Designing a nanobody against a bacterial PadR regulator

The starting design is a 126-residue nanobody set against the N-terminal domain of a bacterial PadR-family transcription regulator.

Target sequence: MGQRDDQNANLIRGNTELLVLGVLRDGPAYGYSIAREIERRAQGVISLKQGSIYPLLYALEEDGLVSSEWSTPVRGERPRRMYRITESGLADLERRLDLFIRFSNAVRHVVPPLEEGS

Starting nanobody: QVQLQESGGGLVQAGGSLRLSCAASGSNFRILFGGWYRQAPGKEREFVAGIALDGQTFYADSVKGRFTISRDNAKNTVYLQMNSLKPEDTAVYYCAVEAMIYATGPGEEDEVYEYWGQGTQVTVSS

Predicted structure:
């Protein structure tokens, strides 16, 4: 019971972390922008609570997969943390993506899609 | 849920000092970033000073050297010491905090939200 729930939570976290790293591969970003970009690229299939992205970013930074620095305040605005993927994060992203692709292919071999003619 | 209570505003002569306090209350939270903002009549609200969880401090250019931000994590309170006040500092001052809200049950996640106080008037007479 608890182990299955833990494994499901780990799978969800791991997939969301993959998406975060993927956005940051394309350039540094603020936390709120990462969440919006994930939702935009996913075309509505993935929905993230605005507040959920930050605990993930803290965990990724603790693991050395992203780094951050505070922005210089711009006229009237507070500073915000700008996140950037590290070299370790790029390597980890590639490993996660490879594993996801291999898993997806394995699933398709076990449960192939039904043929629709042509 | 986090609620903020500002205090310490008032009327002071130019050159004087005031100390603003922002006390946060709630359960299962931690302040990640505490900030003070101000809004003068007819102007947009602007960032004044901020302090991060690790103690880094940030100041608008207009207040550097005169204002000092600090925090007391045991009291969940952020302070703004305002020295050498000028009439240009006259504004309503708002506290805002970015807080982590820790999950309390299975299947729930930690979340980060921004909370605002109602503001306190600071008036600096010439």
């Amino acid at each position: 019971m608890g182990q299955r729930d833990d494994q499901n939570a780990n799978l969800i976290r791991g997939n969301t972390e993959l998406l975060v790293l993927g956005v940051l591969r394309d350039g540094p970003a603020y936390g709120y922008s990462i969440a919006r970009e994930i939702e935009r690229r996913a075309q509505g299939v993935i929905s993230l609570k605005q507040g959920s992205i930050y605990p993930l970013l803290y965990a990724l930074e603790e693991d050395g997969l992203v780094s951050s620095e505070w922005s210089t305040p711009v006229r009237g605005e507070r500073p915000r943390r700008m996140y950037r993927i590290t070299e370790s994060g790029l390597a980890d992203l590639e490993r996660r993506l490879d594993l996801f692709i291999r898993f997806s292919n394995a699933v398709r071999h076990v449960v192939p899609p039904l043929e629709e003619g042509s | 849920q986090v609620q903020l209570q500002e205090s310490g505003g008032g009327l002071v002569q130019a050159g004087g000092s005031l100390r603003l306090s922002c006390a946060a209350s709630g359960s299962n939270f931690r302040i990640l970033f505490g900030g003070w903002y101000r809004q003068a009549p007819g102007k947009e609200r602007e960032f004044v000073a901020g302090i991060a969880l690790d103690g880094q401090t940030f100041y608008a250019d207009s207040v550097k050297g005169r204002f000092t931000i600090s925090r007391d994590n045991a009291k969940n309170t952020v302070y703004l010491q305002m020295n050498s006040l000028k009439p240009e500092d006259t504004a309503v001052y708002y506290c805002a905090v970015e807080a982590m809200i820790y999950a309390t049950g299975p299947g729930e996640e930690d979340e980060v939200y921004e909370y605002w106080g109602q503001g306190t008037q600071v008036t600096v007479s010439s």

The nanobody's CDR3 lies along the target's helix from Gly51 to Tyr58, while its framework, CDR1 and CDR2 meet the target's Trp70 and the loop from Gly76 to Pro79. Numbering is sequential along each chain and follows no antibody scheme.

All structures and binding outcomes here are computed, not measured. Each trial makes one replacement in the template, the best nanobody so far, and is compared with it.

Suppose we put aspartate in place of Glu109, a CDR3 residue that hydrogen-bonds to the target's Ser52. Would that be an upgrade for binding? Prediction: no, more of a wash. The shorter acid makes no lasting target contact, so the hydrogen bond seems to be worth little. The template stands.

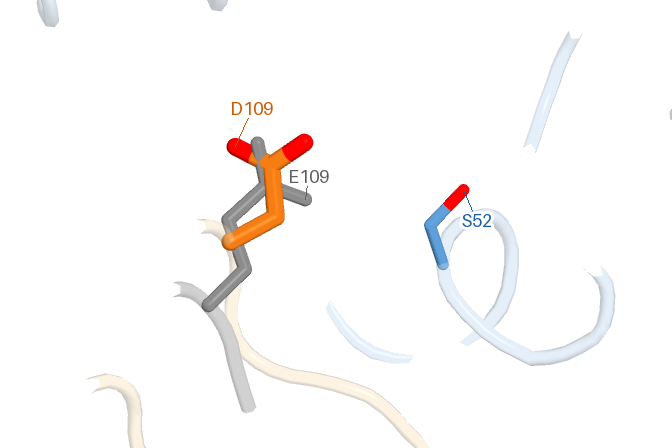
Aspartate in place of Glu109 near the target's Ser52, with the old side chain gray, the new one orange and target residues blue. The close-ups each come from a single predicted structure, whose polar contacts are dashed; the text follows the consensus of the predictions, so the two can differ.

Any binding penalty from alanine in place of Glu98, the CDR3 acid that forms a salt bridge with the target's Arg78? Prediction: yes, a penalty. The bridge disappears, and the nanobody's Phe33 also loses touch with Arg78. The acid probably both balances the arginine's charge and holds it in position, and Glu98 stays.

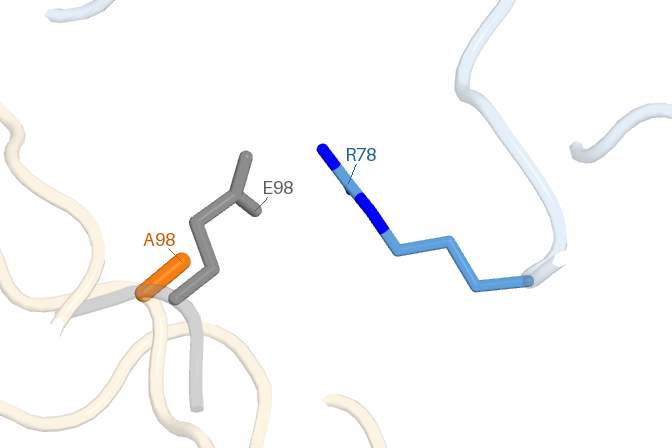
Alanine in place of Glu98, with the target's Arg78.

Phe58 in CDR2 rests against the target's Trp70 and Pro79. Does serine in place of Phe58 help or harm binding? Prediction: it harms, badly. The variant cannot be placed on the target with confidence. A small polar side chain presumably cannot replace the broad, nonpolar face that a ring offers tryptophan and proline.

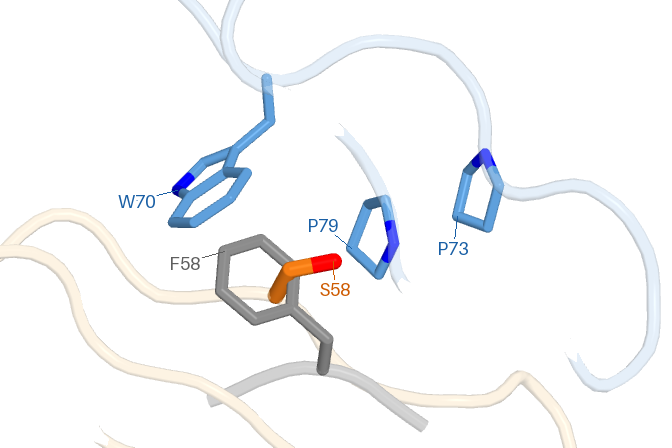
Serine in place of Phe58, with the target's Trp70, Pro73 and Pro79.

With tyrosine in place of Phe58, the same ring beside Trp70 and Pro79, is binding tightened or loosened? Prediction: greatly loosened, by the look of it. Again no reliable binding arrangement emerges. The added hydroxyl may lack room or a partner, though no contacts are available to confirm that. The template keeps phenylalanine.

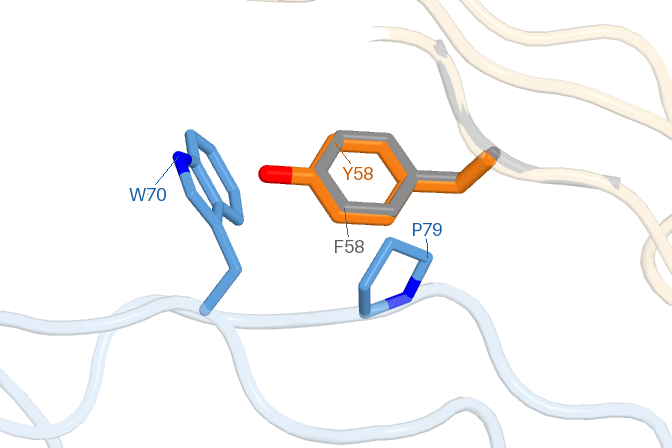
Tyrosine in place of Phe58, laid onto the template's pose, with the target's Trp70 and Pro79.

Leu32 in CDR1 leans on the target's Tyr58. Would tyrosine in place of Leu32 be an upgrade? Prediction: no, about even. The new ring leaves Tyr58 and only grazes the target's Tyr54 and Tyr83. Extra bulk apparently buys nothing here, and leucine remains.

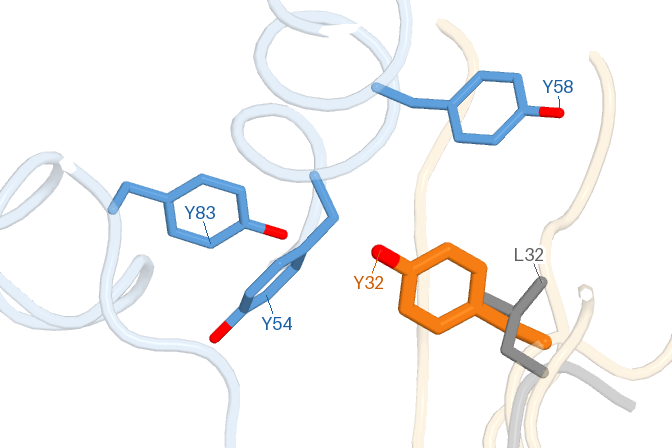
Tyrosine in place of Leu32, with the target's Tyr54, Tyr58 and Tyr83.

Is there a binding cost to glutamine in place of Glu114, a CDR3 residue that just brushes the target's Arg78? Prediction: none, and no bonus either. Glutamine brushes the arginine in the same way, suggesting that a charge this peripheral matters little. The template is unchanged.

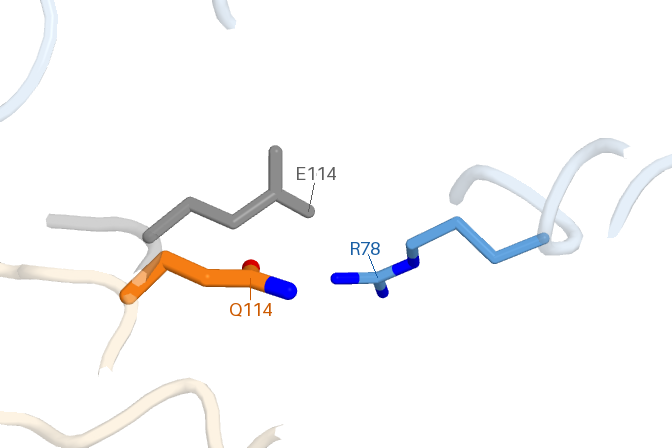
Glutamine in place of Glu114, with the target's Arg78.

Phe33 in CDR1 nestles against the target's Trp70, Arg78 and Pro79. Plainly put, does methionine in place of Phe33 help or harm? Prediction: it harms binding. Methionine keeps Trp70 but loses Arg78 and Pro79. A flexible chain, although nonpolar, seems unable to span strand and loop as the flat ring does, so phenylalanine stays.

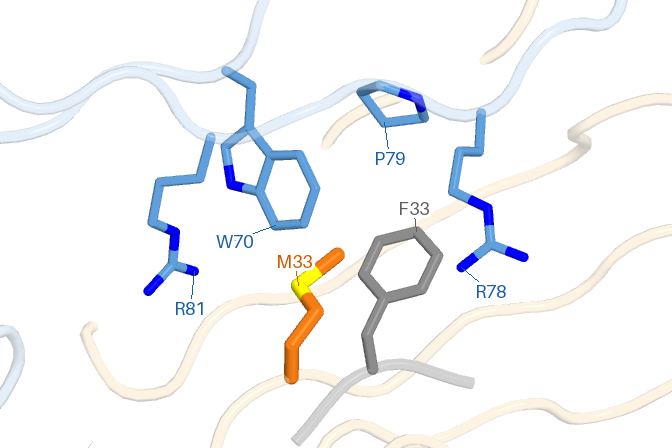
Methionine in place of Phe33, with the target's Trp70, Arg78, Pro79 and Arg81.

Does leucine in place of Glu109, the hydrogen-bond partner of the target's Ser52, tighten or loosen binding? Prediction: seemingly neither. Leucine settles against the target's Ile12 and Ser52, trading a polar contact for packing. Taken with the aspartate result, this suggests a tolerant position. Glutamate is retained.

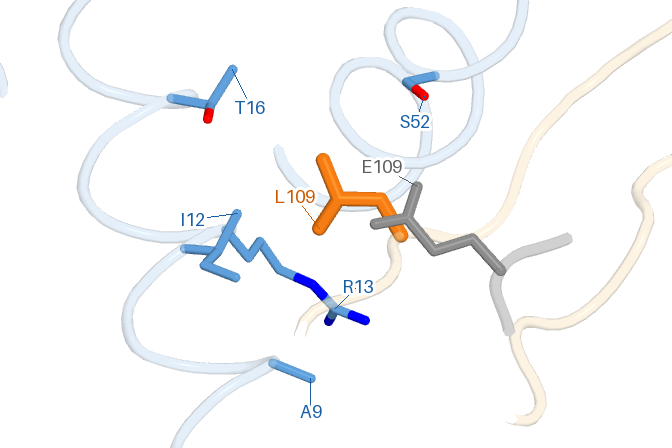
Leucine in place of Glu109, with the target's Ala9, Ile12, Arg13, Thr16 and Ser52.

Suppose we try glutamate in place of Leu32, which lies against the target's Tyr58. Is that an upgrade for binding? Prediction: yes, an upgrade. Glutamate stays against Tyr58 and adds a hydrogen bond to it. The likely advantage is a side chain whose carbon stem can touch the ring while its tip accepts a bond from the hydroxyl. This variant becomes the template.

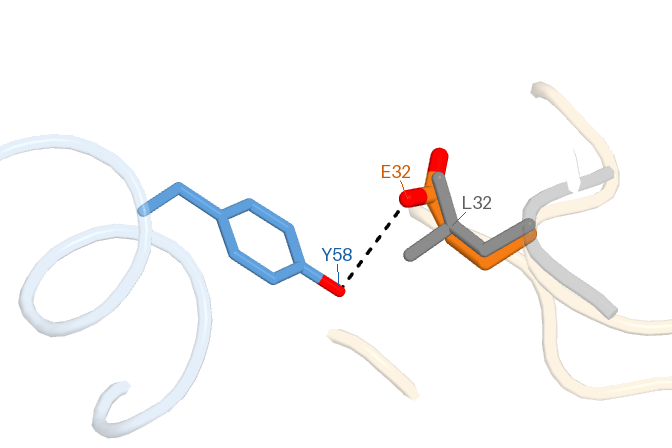
Glutamate in place of Leu32, with the target's Tyr58.

In this template, Glu98 forms salt bridges with the target's Arg78 and Arg80. Any penalty from tryptophan in place of Glu98? Prediction: yes, a heavy one. Tryptophan lies against Arg78 and the nanobody's Glu111 picks up contact with the target's Ser52, but the bridges are gone. Since both small and large uncharged residues do worse here, negative charge is probably what counts. Glu98 stays.

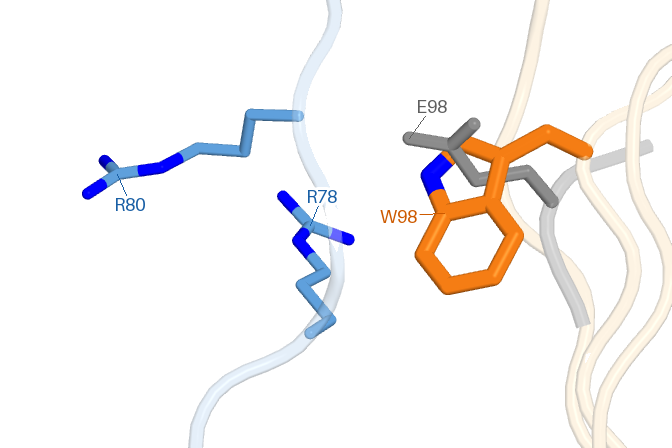
Tryptophan in place of Glu98, with the target's Arg78 and Arg80.

Val112 in CDR3 makes a backbone-to-backbone hydrogen bond with the target's Gly51 and sits against Tyr54 and Pro55. Does histidine in place of Val112 help or harm binding? Prediction: it harms. Histidine keeps Gly51 and Tyr54, gives up Pro55, and both touches and hydrogen-bonds to Tyr58. Elsewhere on the nanobody, Glu114 gains a salt bridge to Arg78, but Glu109 loses its bond to Ser52 and Glu111 its contact with Gly51. The larger side chain may be nudging CDR3 out of position, and valine stays.

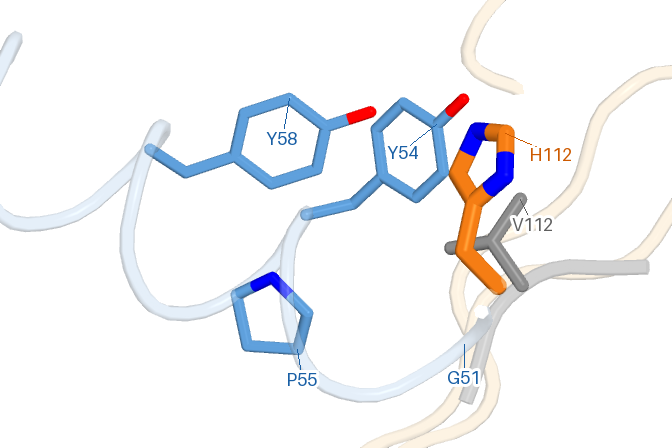
Histidine in place of Val112, with the target's Gly51, Tyr54, Pro55 and Tyr58.

Glu32 touches and hydrogen-bonds to the target's Tyr58. With phenylalanine in place of Glu32, is binding tightened or loosened? Prediction: loosened, by the look of it. The ring finds no stable contact with the target. Like tyrosine earlier, it fails to engage Tyr58, which supports the idea that a slimmer polar partner suits this spot. Glutamate is kept.

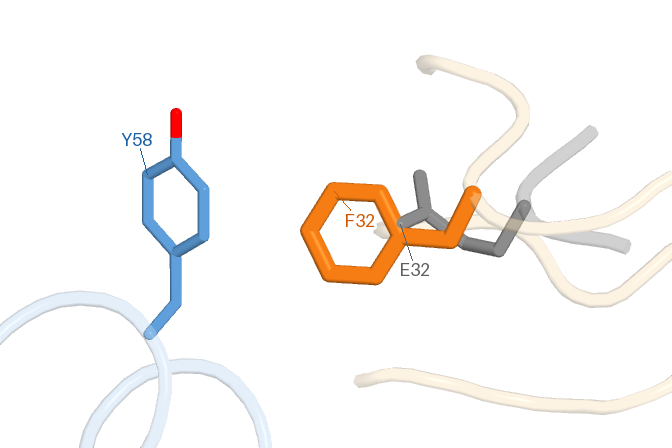
Phenylalanine in place of Glu32, with the target's Tyr58.

Would serine in place of Val112, next to the target's Gly51, Tyr54 and Pro55, be an upgrade for binding? Prediction: no, more of a wash. Serine keeps the backbone bond and Tyr54 but loses Pro55. Meanwhile the nanobody's Glu98 gains a hydrogen bond to the target's Tyr58, and Glu114 a salt bridge to Arg78. The position seems to accept shrinking more readily than growth. The template keeps valine.

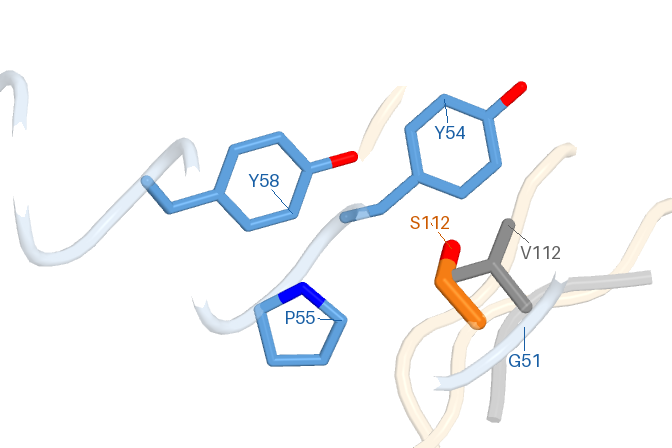
Serine in place of Val112, with the target's Gly51, Tyr54, Pro55 and Tyr58.

Any binding penalty from lysine in place of Phe33, the ring against the target's Trp70, Arg78 and Pro79? Prediction: yes, a severe one. The model finds no dependable way to seat this variant. Lysine removes the ring and brings positive charge toward an arginine-rich patch, and either could be responsible. Phe33 stays.

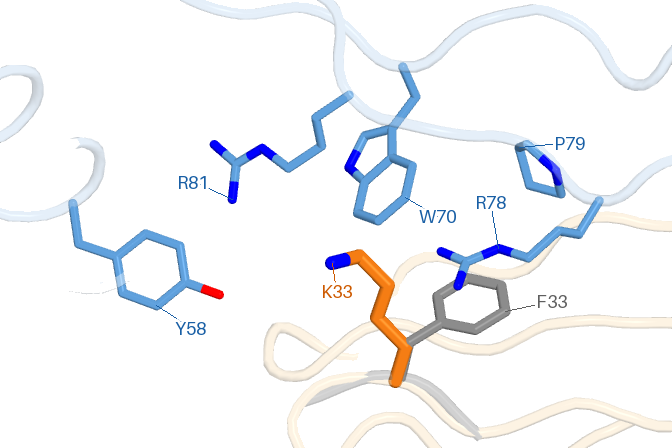
Lysine in place of Phe33, laid onto the template's pose, with the target's Tyr58, Trp70, Arg78, Pro79 and Arg81.

Tyr113 in CDR3 makes only glancing contact with the target's Lys49. Does leucine in place of Tyr113 help or harm binding? Prediction: it helps. Leucine has no persistent target contact, so the contacts do not explain the gain, though an effect on the shape of CDR3 is possible. This variant becomes the template.

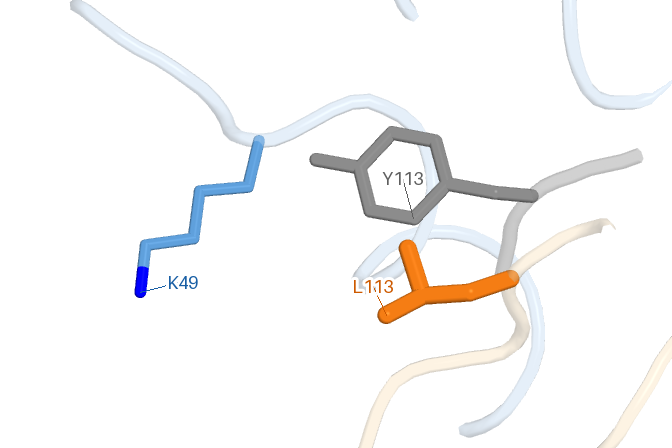
Leucine in place of Tyr113, with the target's Lys49.

With aspartate in place of Phe33, which still meets the target's Trp70, Arg78 and Pro79, is binding tightened or loosened? Prediction: much loosened, by the look of it. No trustworthy complex is found, even though an acid might seem a good match for arginine. With methionine and both charges faring worse, the position appears to need the ring's shape and nonpolar surface. The replacement is dropped.

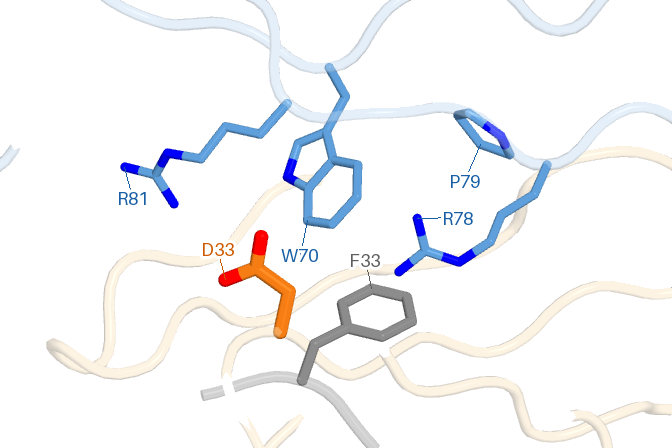
Aspartate in place of Phe33, with the target's Trp70, Arg78, Pro79 and Arg81.

The best design overall carries glutamate in place of Leu32 and leucine in place of Tyr113. It is predicted to bind far better than the starting nanobody, with moderate confidence in the modelled interface.

Final nanobody: QVQLQESGGGLVQAGGSLRLSCAASGSNFRIEFGGWYRQAPGKEREFVAGIALDGQTFYADSVKGRFTISRDNAKNTVYLQMNSLKPEDTAVYYCAVEAMIYATGPGEEDEVLEYWGQGTQVTVSS

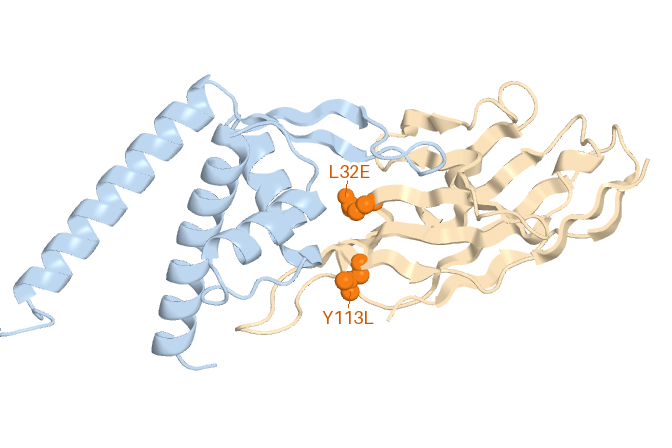
The whole final complex, with the target pale blue, the nanobody pale orange and the side chains that differ from the start as orange spheres.

So what does this target want? The predictions favor phenylalanine at nanobody positions 33 and 58 to cover the target's Trp70 and Pro79, glutamate at 98 to pair with Arg78 and Arg80, and glutamate at 32 to hydrogen-bond with Tyr58. They also favor a compact residue at 112, whose backbone bonds to the target's Gly51, and leucine over tyrosine at 113, while 109 and 114 tolerate the replacements tried. The nanobody's Tyr37 and Phe47 against the Arg78 loop, and its Glu111 salt bridge to Lys49, persist but are untested. The predictions argue against giving up the ring at 33, even a single added hydroxyl at 58, losing the charge at 98, and aromatic bulk at 32 or 112.